The surface that this nanobody covers on its target, a PqqD family protein from Actinomycetota, is formed by an exposed strand and the helices beside it. Nonpolar side chains line the space between strand and helices, and charged ones, mostly acidic, border it.

Target sequence: MDDHTPDALPEPSPDVVWRRLNDEVVLVHLPTNRIFSLNVTGARLWELLSEEGSRAAIETRIGSEFGVAAGEVTAAVDALVSELLRERLVRARSSP

Starting nanobody sequence: EVQLVESGGGLVQPGGSLRLSCAASGFTLTKYVMSWVRQAPGKGLEWVSYIIGIFGFINYADSVKGRFTISRDNSKNTLYLQMNSLRAEDTASYYCARSREIDDDDIVWGQGTLVTVSS

Residues are numbered sequentially along each chain, not by an antibody scheme. All structures and binding outcomes described here are computed by a model, and none has been measured.

At the start, most contacts come from the binder's CDR2. Its Phe55 and Phe57 lie against the nonpolar surface, its backbone forms hydrogen bonds with target Ser37 and Asn39, and its Tyr50 forms one with target Glu83. CDR3 reaches target Arg86. Each trial mutates the parent, meaning the best binder design so far, and is compared with it.

Trial 1 makes the mutation Glu101→Tyr in CDR3, where the glutamate has no lasting contact with the target. By the model, the variant is more likely to bind, and it becomes the parent. The tyrosine has no lasting contact in this structure either, so the contacts do not explain the gain. Removing a negative charge near an acidic helix may contribute.

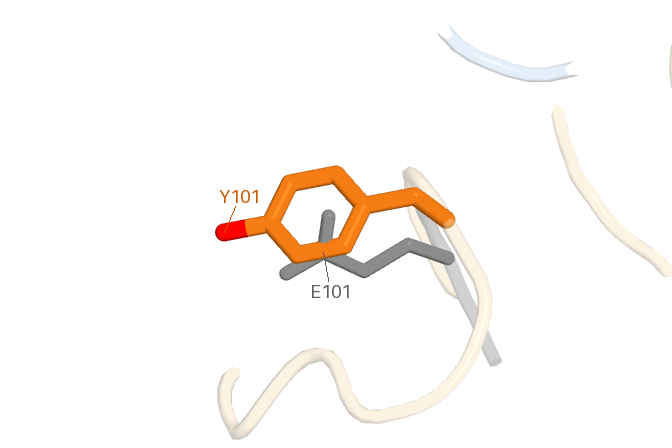
Glu101→Tyr, with the old side chain in gray and the new in orange; target residues, blue in the close-ups, are here too distant to be drawn. Dashes in these pictures mark polar contacts in a single prediction; the discussion ignores those that don't recur across predictions.

In trial 2, Ile102→Val shortens a CDR3 side chain that rests against target Glu83. The model rates binding as more likely, and the mutation is kept. Valine still touches Glu83, while binder Tyr101 now meets target Asp78 and Ser82. The smaller residue may let the loop settle closer to the helix.

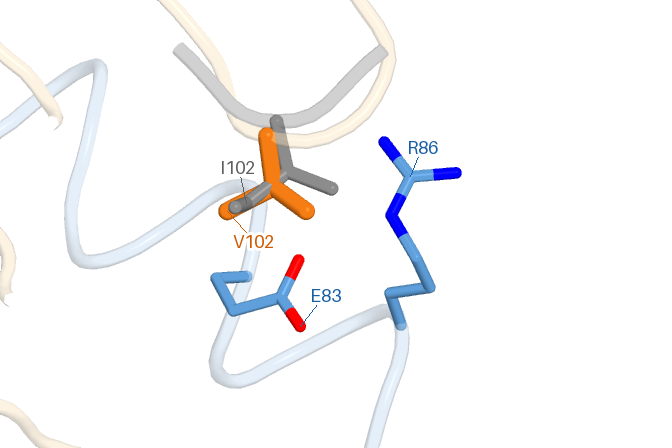
Ile102→Val beside target Glu83 and Arg86.

Trial 3 introduces Phe55→Leu in CDR2. The phenylalanine sits in a pocket made of target Thr41, Gly42, Leu45, Ile62, Ala76, Val77 and Leu80, and its backbone is hydrogen-bonded to that of target Asn39. The variant is far less likely to bind, by the model, and the parent stands. No reliable placement on the target emerges. Leucine is also hydrophobic, so the pocket probably selects for the shape of the ring as well as its nonpolar character.

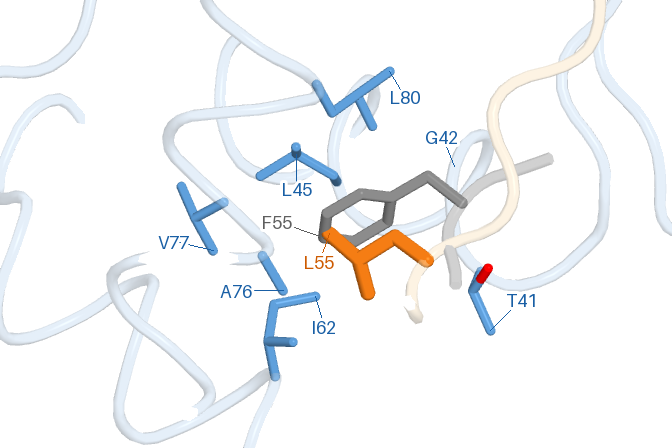
Phe55→Leu among target Thr41, Gly42, Leu45, Ile62, Ala76, Val77 and Leu80.

Trial 4, Tyr101→Glu, restores the starting residue at a position where the tyrosine now lies along target Asp78, Ala79 and Ser82. Binding becomes less likely in the model, so tyrosine stays. Glutamate reaches only Ala79. It presumably covers less of the helix, and its charge may be unwelcome near Asp78.

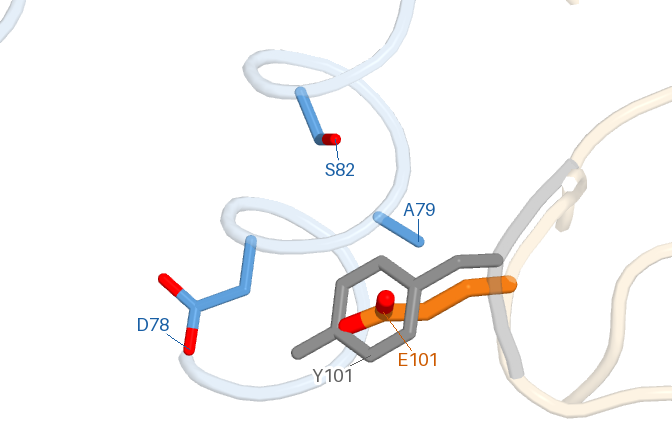
Tyr101→Glu with target Asp78, Ala79 and Ser82.

Trial 5 combines Phe55→Leu, Ile58→Val and Tyr101→Asn. In the parent, Phe55 fills its pocket, Ile58 shares a backbone hydrogen bond with target Ser37, and Tyr101 covers target Asp78, Ala79 and Ser82. The model finds this variant far less likely to bind, and it is dropped. There is no dependable pose from which to read contacts. Phe55→Leu alone does similar damage, so the effects of the other two mutations remain unknown.

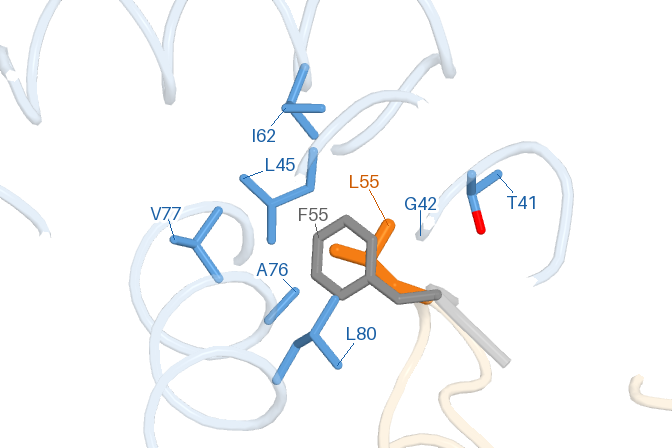
Phe55→Leu from trial 5, with target residues including Leu45, Ile62, Val77 and Leu80.

In trial 6, Phe55→Gln puts a polar amide in place of the ring that touches target Leu45, Val77 and their neighbors. The result is far less likely to bind, by the model, and phenylalanine remains. The position of the binder is again uncertain. A largely nonpolar pocket would offer an amide little in return for the water it must shed.

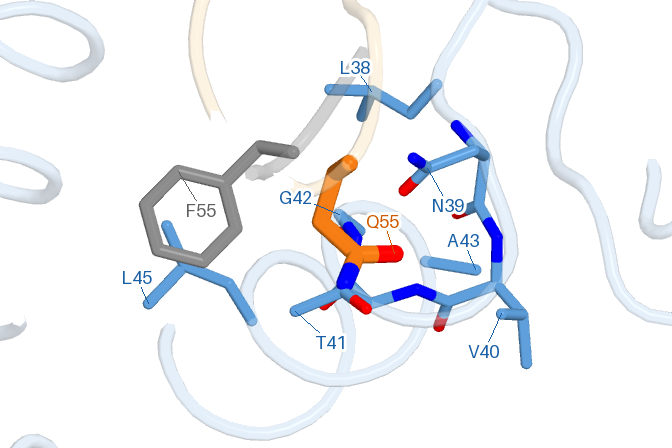
Phe55→Gln, laid onto the parent's pose, with target Leu38 through Ala43 and Leu45.

Trial 7 reverses a charge in CDR3 with Asp103→Lys. The aspartate lies against target Arg86 and forms a salt bridge with it. According to the model, the lysine variant is more likely to bind, and it becomes the parent. Lysine still touches Arg86, but now places like charges close together, so the local contacts do not account for the gain. One possibility is that a less acidic CDR3 better suits a surface rich in carboxylates.

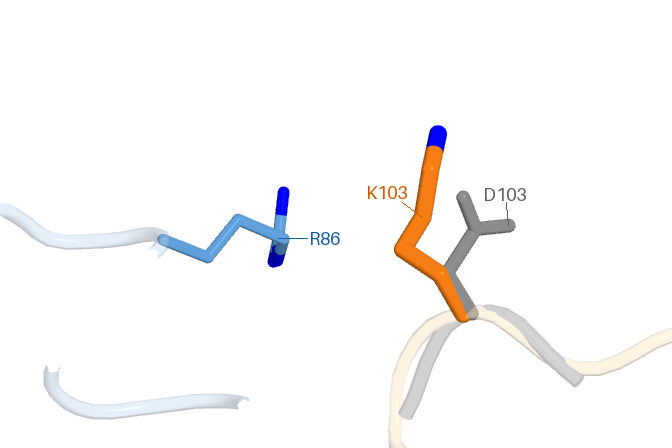
Asp103→Lys next to target Arg86.

Trial 8 makes Val102→Leu, at the residue touching target Glu83. The model judges binding far less likely, and valine is retained. Leucine keeps that contact, but binder Tyr101 loses target Ser82, binder Lys103 no longer rests on target Arg86, and the backbone bond from binder Ile58 to target Ser37 disappears. The longer, differently branched side chain seems to shift the binder enough to disturb even CDR2.

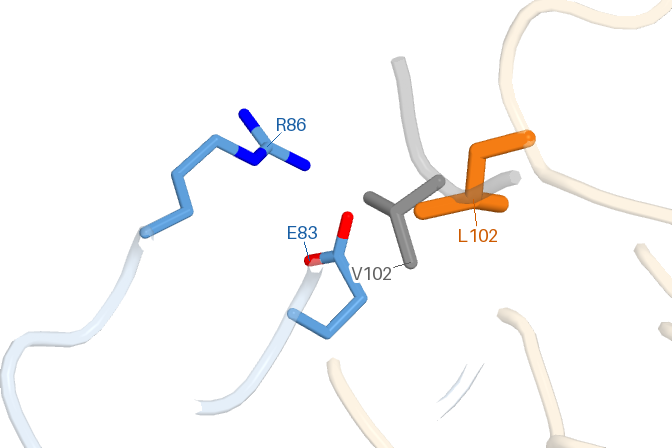
Val102→Leu with target Glu83 and Arg86.

In trial 9, Gly56→Ile adds a side chain to a CDR2 residue that only grazes target Ser37, Leu38 and Asn39. This variant is far less likely to bind in the model and is set aside. Ile56 contacts Asn39 and makes backbone hydrogen bonds to it and to target Thr41. Binder Ile54 and Phe55 lose their own bonds to Asn39, and Ile54 trades its packing against Thr41 for a hydrogen bond. Binder Thr30 also gains a bond to target Glu72. The loop appears to slip along the target, and the new bonds apparently do not make up for the arrangement that glycine allows.

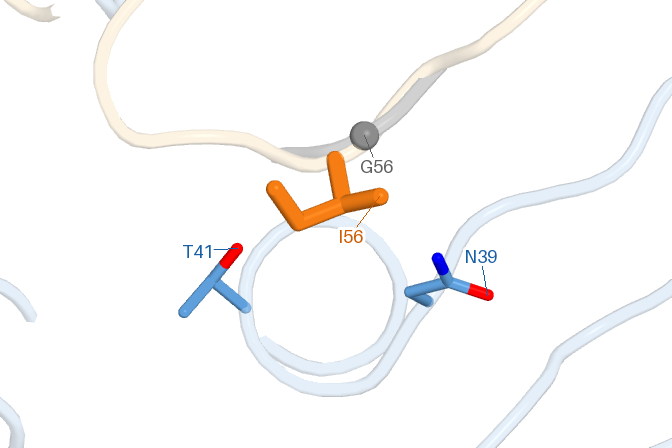
Gly56→Ile beside target Asn39 and Thr41.

Trial 10 brings together Thr30→Ile, Phe57→Leu and Lys103→Glu. Binder Thr30, in CDR1, has no persistent contact; Phe57 lies on target Phe36, Leu38, Leu80, Glu83, Leu84 and Leu89; and Lys103 touches target Arg86. The combination is more likely to bind, by the model, and all three mutations pass into the parent. Ile30 likewise has no persistent contact, Leu57 keeps the ring's partners except Leu89, and Glu103 forms a salt bridge with Arg86. Binder Ile52 loses target Leu80, and binder Asn59 and Asp62 lose their polar links to target Arg34. The salt bridge may help, but no single mutation can be credited.

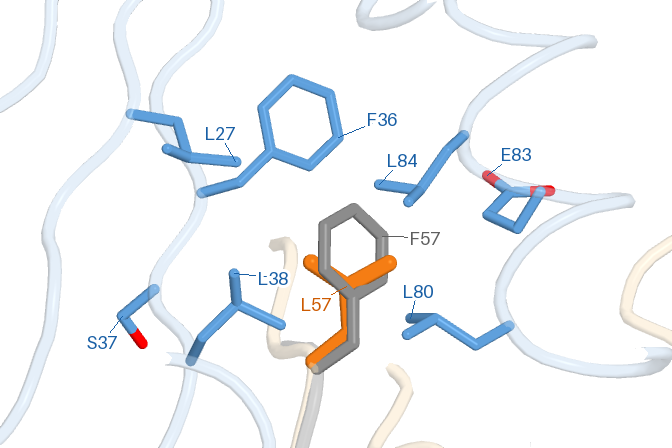
Phe57→Leu with target Leu27, Phe36, Ser37, Leu38, Leu80, Glu83 and Leu84.

Trial 11, Val102→Ile, returns a carbon to the side chain beside target Glu83. The model rates the variant less likely to bind, leaving the parent unchanged. Isoleucine touches target Arg86 as well as Glu83, but binder Tyr101 leaves target Ala79 and Ser82, and binder Glu103 no longer lies against Arg86. In agreement with trial 2, extra bulk here seems to cost the neighboring residues their fit.

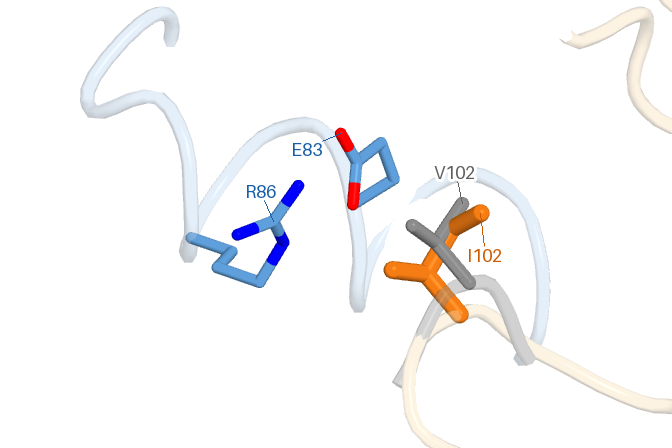
Val102→Ile near target Glu83 and Arg86.

With Val102→Arg, trial 12 places a positive charge where valine meets target Glu83. Binding is less likely by the model, and the mutation is discarded. Arginine keeps the contact and forms a salt bridge with Glu83, but it also approaches target Arg86, and binder Tyr101 loses target Ser82. Repulsion and crowding plausibly outweigh the new ion pair.

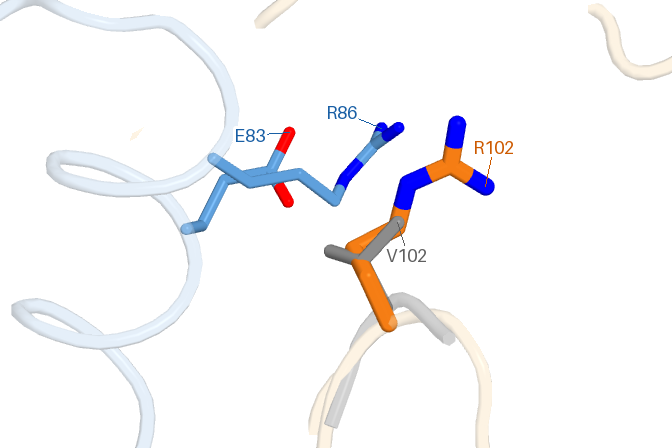
Val102→Arg with target Glu83 and Arg86.

Trial 13 makes Tyr50→Phe in CDR2, where the tyrosine both touches target Glu83 and hydrogen-bonds to it. In the model the variant is far less likely to bind, so tyrosine is kept. The ring still meets Glu83, but the hydrogen bond is gone. Elsewhere, binder Ile52 gains target Leu80, and binder Lys65 comes near the like charge of target Arg34. Since the mutation removes only a hydroxyl, the lost bond to the carboxylate is the likeliest cause.

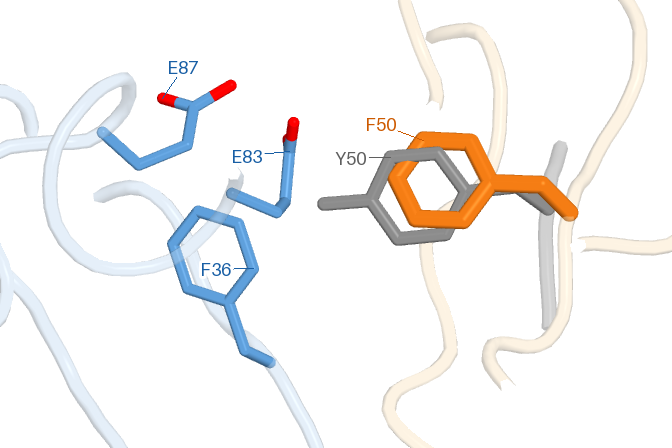
Tyr50→Phe with target Phe36, Glu83 and Glu87.

Trial 14 combines Lys31→Ser, Ile52→Met and Asp105→Pro, one in each CDR. Binder Lys31 forms a salt bridge with target Glu72, Ile52 touches target Ala79 and Glu83, and Asp105 has no stable contact. The model finds binding far less likely, and none of the mutations is kept. Ser31 loses the salt bridge, Met52 retains the isoleucine's partners, and Pro105 gains no stable contact. Binder Ile54 also loses target Thr41, while binder Tyr101 loses target Ala79 and Ser82. The missing charge, the longer methionine or a stiffened CDR3 could each be responsible.

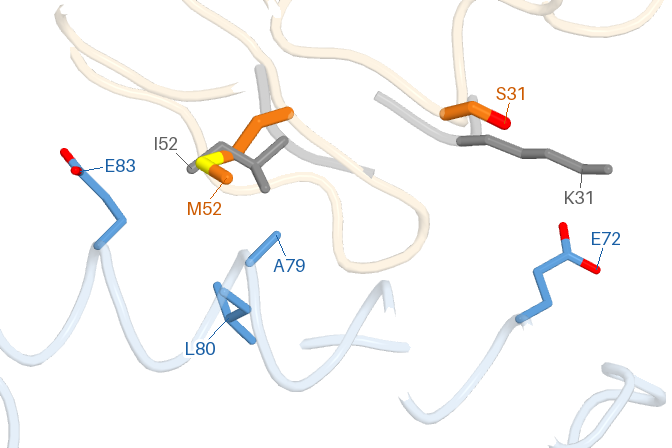
Ile52→Met and Lys31→Ser with target Glu72, Ala79, Leu80 and Glu83.

In trial 15, Phe55→Val puts a small branched residue in place of the ring that reaches target Leu45, Ile62 and Val77 in the pocket. The variant is less likely to bind, by the model, and the parent stands. Valine preserves the backbone bond to target Asn39 but touches only Gly42 and Leu80 of the pocket. Binder Leu57 loses target Leu84, and binder Tyr101 gains target Asp78. An underfilled pocket probably explains the loss. The penalty is milder than for leucine, although the parents differ, so size alone may not set the order.

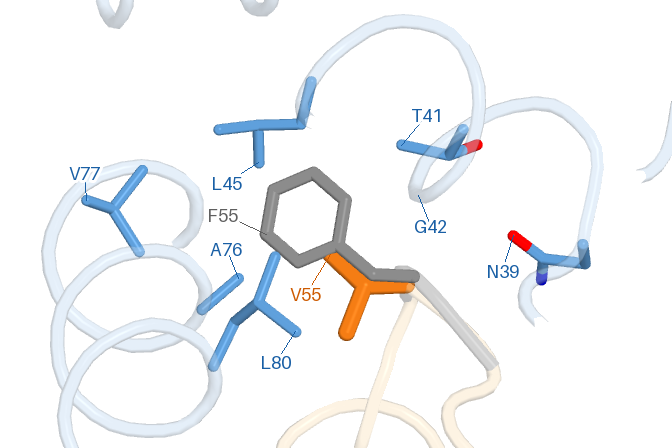
Phe55→Val with target Asn39, Thr41, Gly42, Leu45, Ala76, Val77 and Leu80.

Trial 16 joins Ile52→Met with Glu103→Asp and Asp105→Glu. In the parent, Ile52 touches target Ala79 and Glu83, Glu103 lies along target Arg86 in a salt bridge, and Asp105 has no lasting partner. By the model this design is far less likely to bind, and it is not adopted. Met52 keeps the same partners, Asp103 holds the salt bridge without the packing, and Glu105 finds no lasting partner. As in trial 14, binder Ile54 loses target Thr41 and binder Tyr101 loses target Ala79 and Ser82. The repeated pattern casts suspicion on the shared methionine, though no variant isolates it.

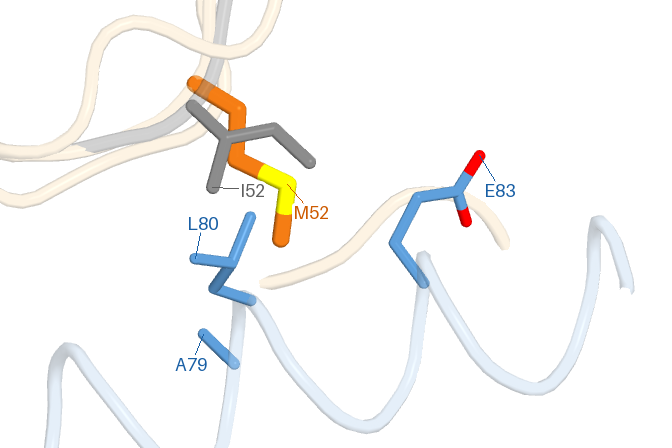
Ile52→Met with target Ala79, Leu80 and Glu83.

The best design overall is the product of trial 10, which differs from the start by Thr30→Ile, Phe57→Leu, Glu101→Tyr, Ile102→Val and Asp103→Glu. By the model it is far more likely to bind than the starting nanobody, and its interface is predicted with confidence.

Final nanobody sequence: EVQLVESGGGLVQPGGSLRLSCAASGFTLIKYVMSWVRQAPGKGLEWVSYIIGIFGLINYADSVKGRFTISRDNSKNTLYLQMNSLRAEDTASYYCARSRYVEDDDIVWGQGTLVTVSS

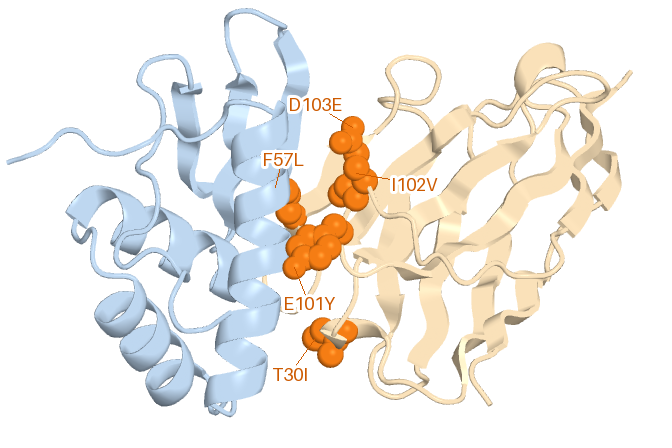
The final complex, with the target in pale blue, the binder in pale orange and the side chains that differ from the start as orange spheres.

Against this target, the predictions favor a binder anchored through CDR2. Phenylalanine at binder position 55 fills the nonpolar pocket, and tyrosine at 50 offers a hydroxyl to target Glu83. Glycine at 56 appears to keep the neighboring backbone aligned with target Asn39. Position 57 covers the adjoining hydrophobic patch, where leucine is accepted as well as phenylalanine. Binder Ile52 and the salt bridge from binder Lys31 to target Glu72 seem worth keeping, although the evidence comes only from combined mutations.

In CDR3, the predictions favor tyrosine at 101, lying along the target helix, and a compact valine at 102. Position 103 faces target Arg86 but shows no simple charge rule: lysine improves on aspartate, and the best design carries glutamate. The changes to avoid are leucine, glutamine or valine at 55, a bulky residue such as isoleucine at 56, loss of the hydroxyl at 50, and larger residues at 102, especially leucine. In these models, a new hydrogen bond or salt bridge can still leave a design less likely to bind when it displaces the contacts around it.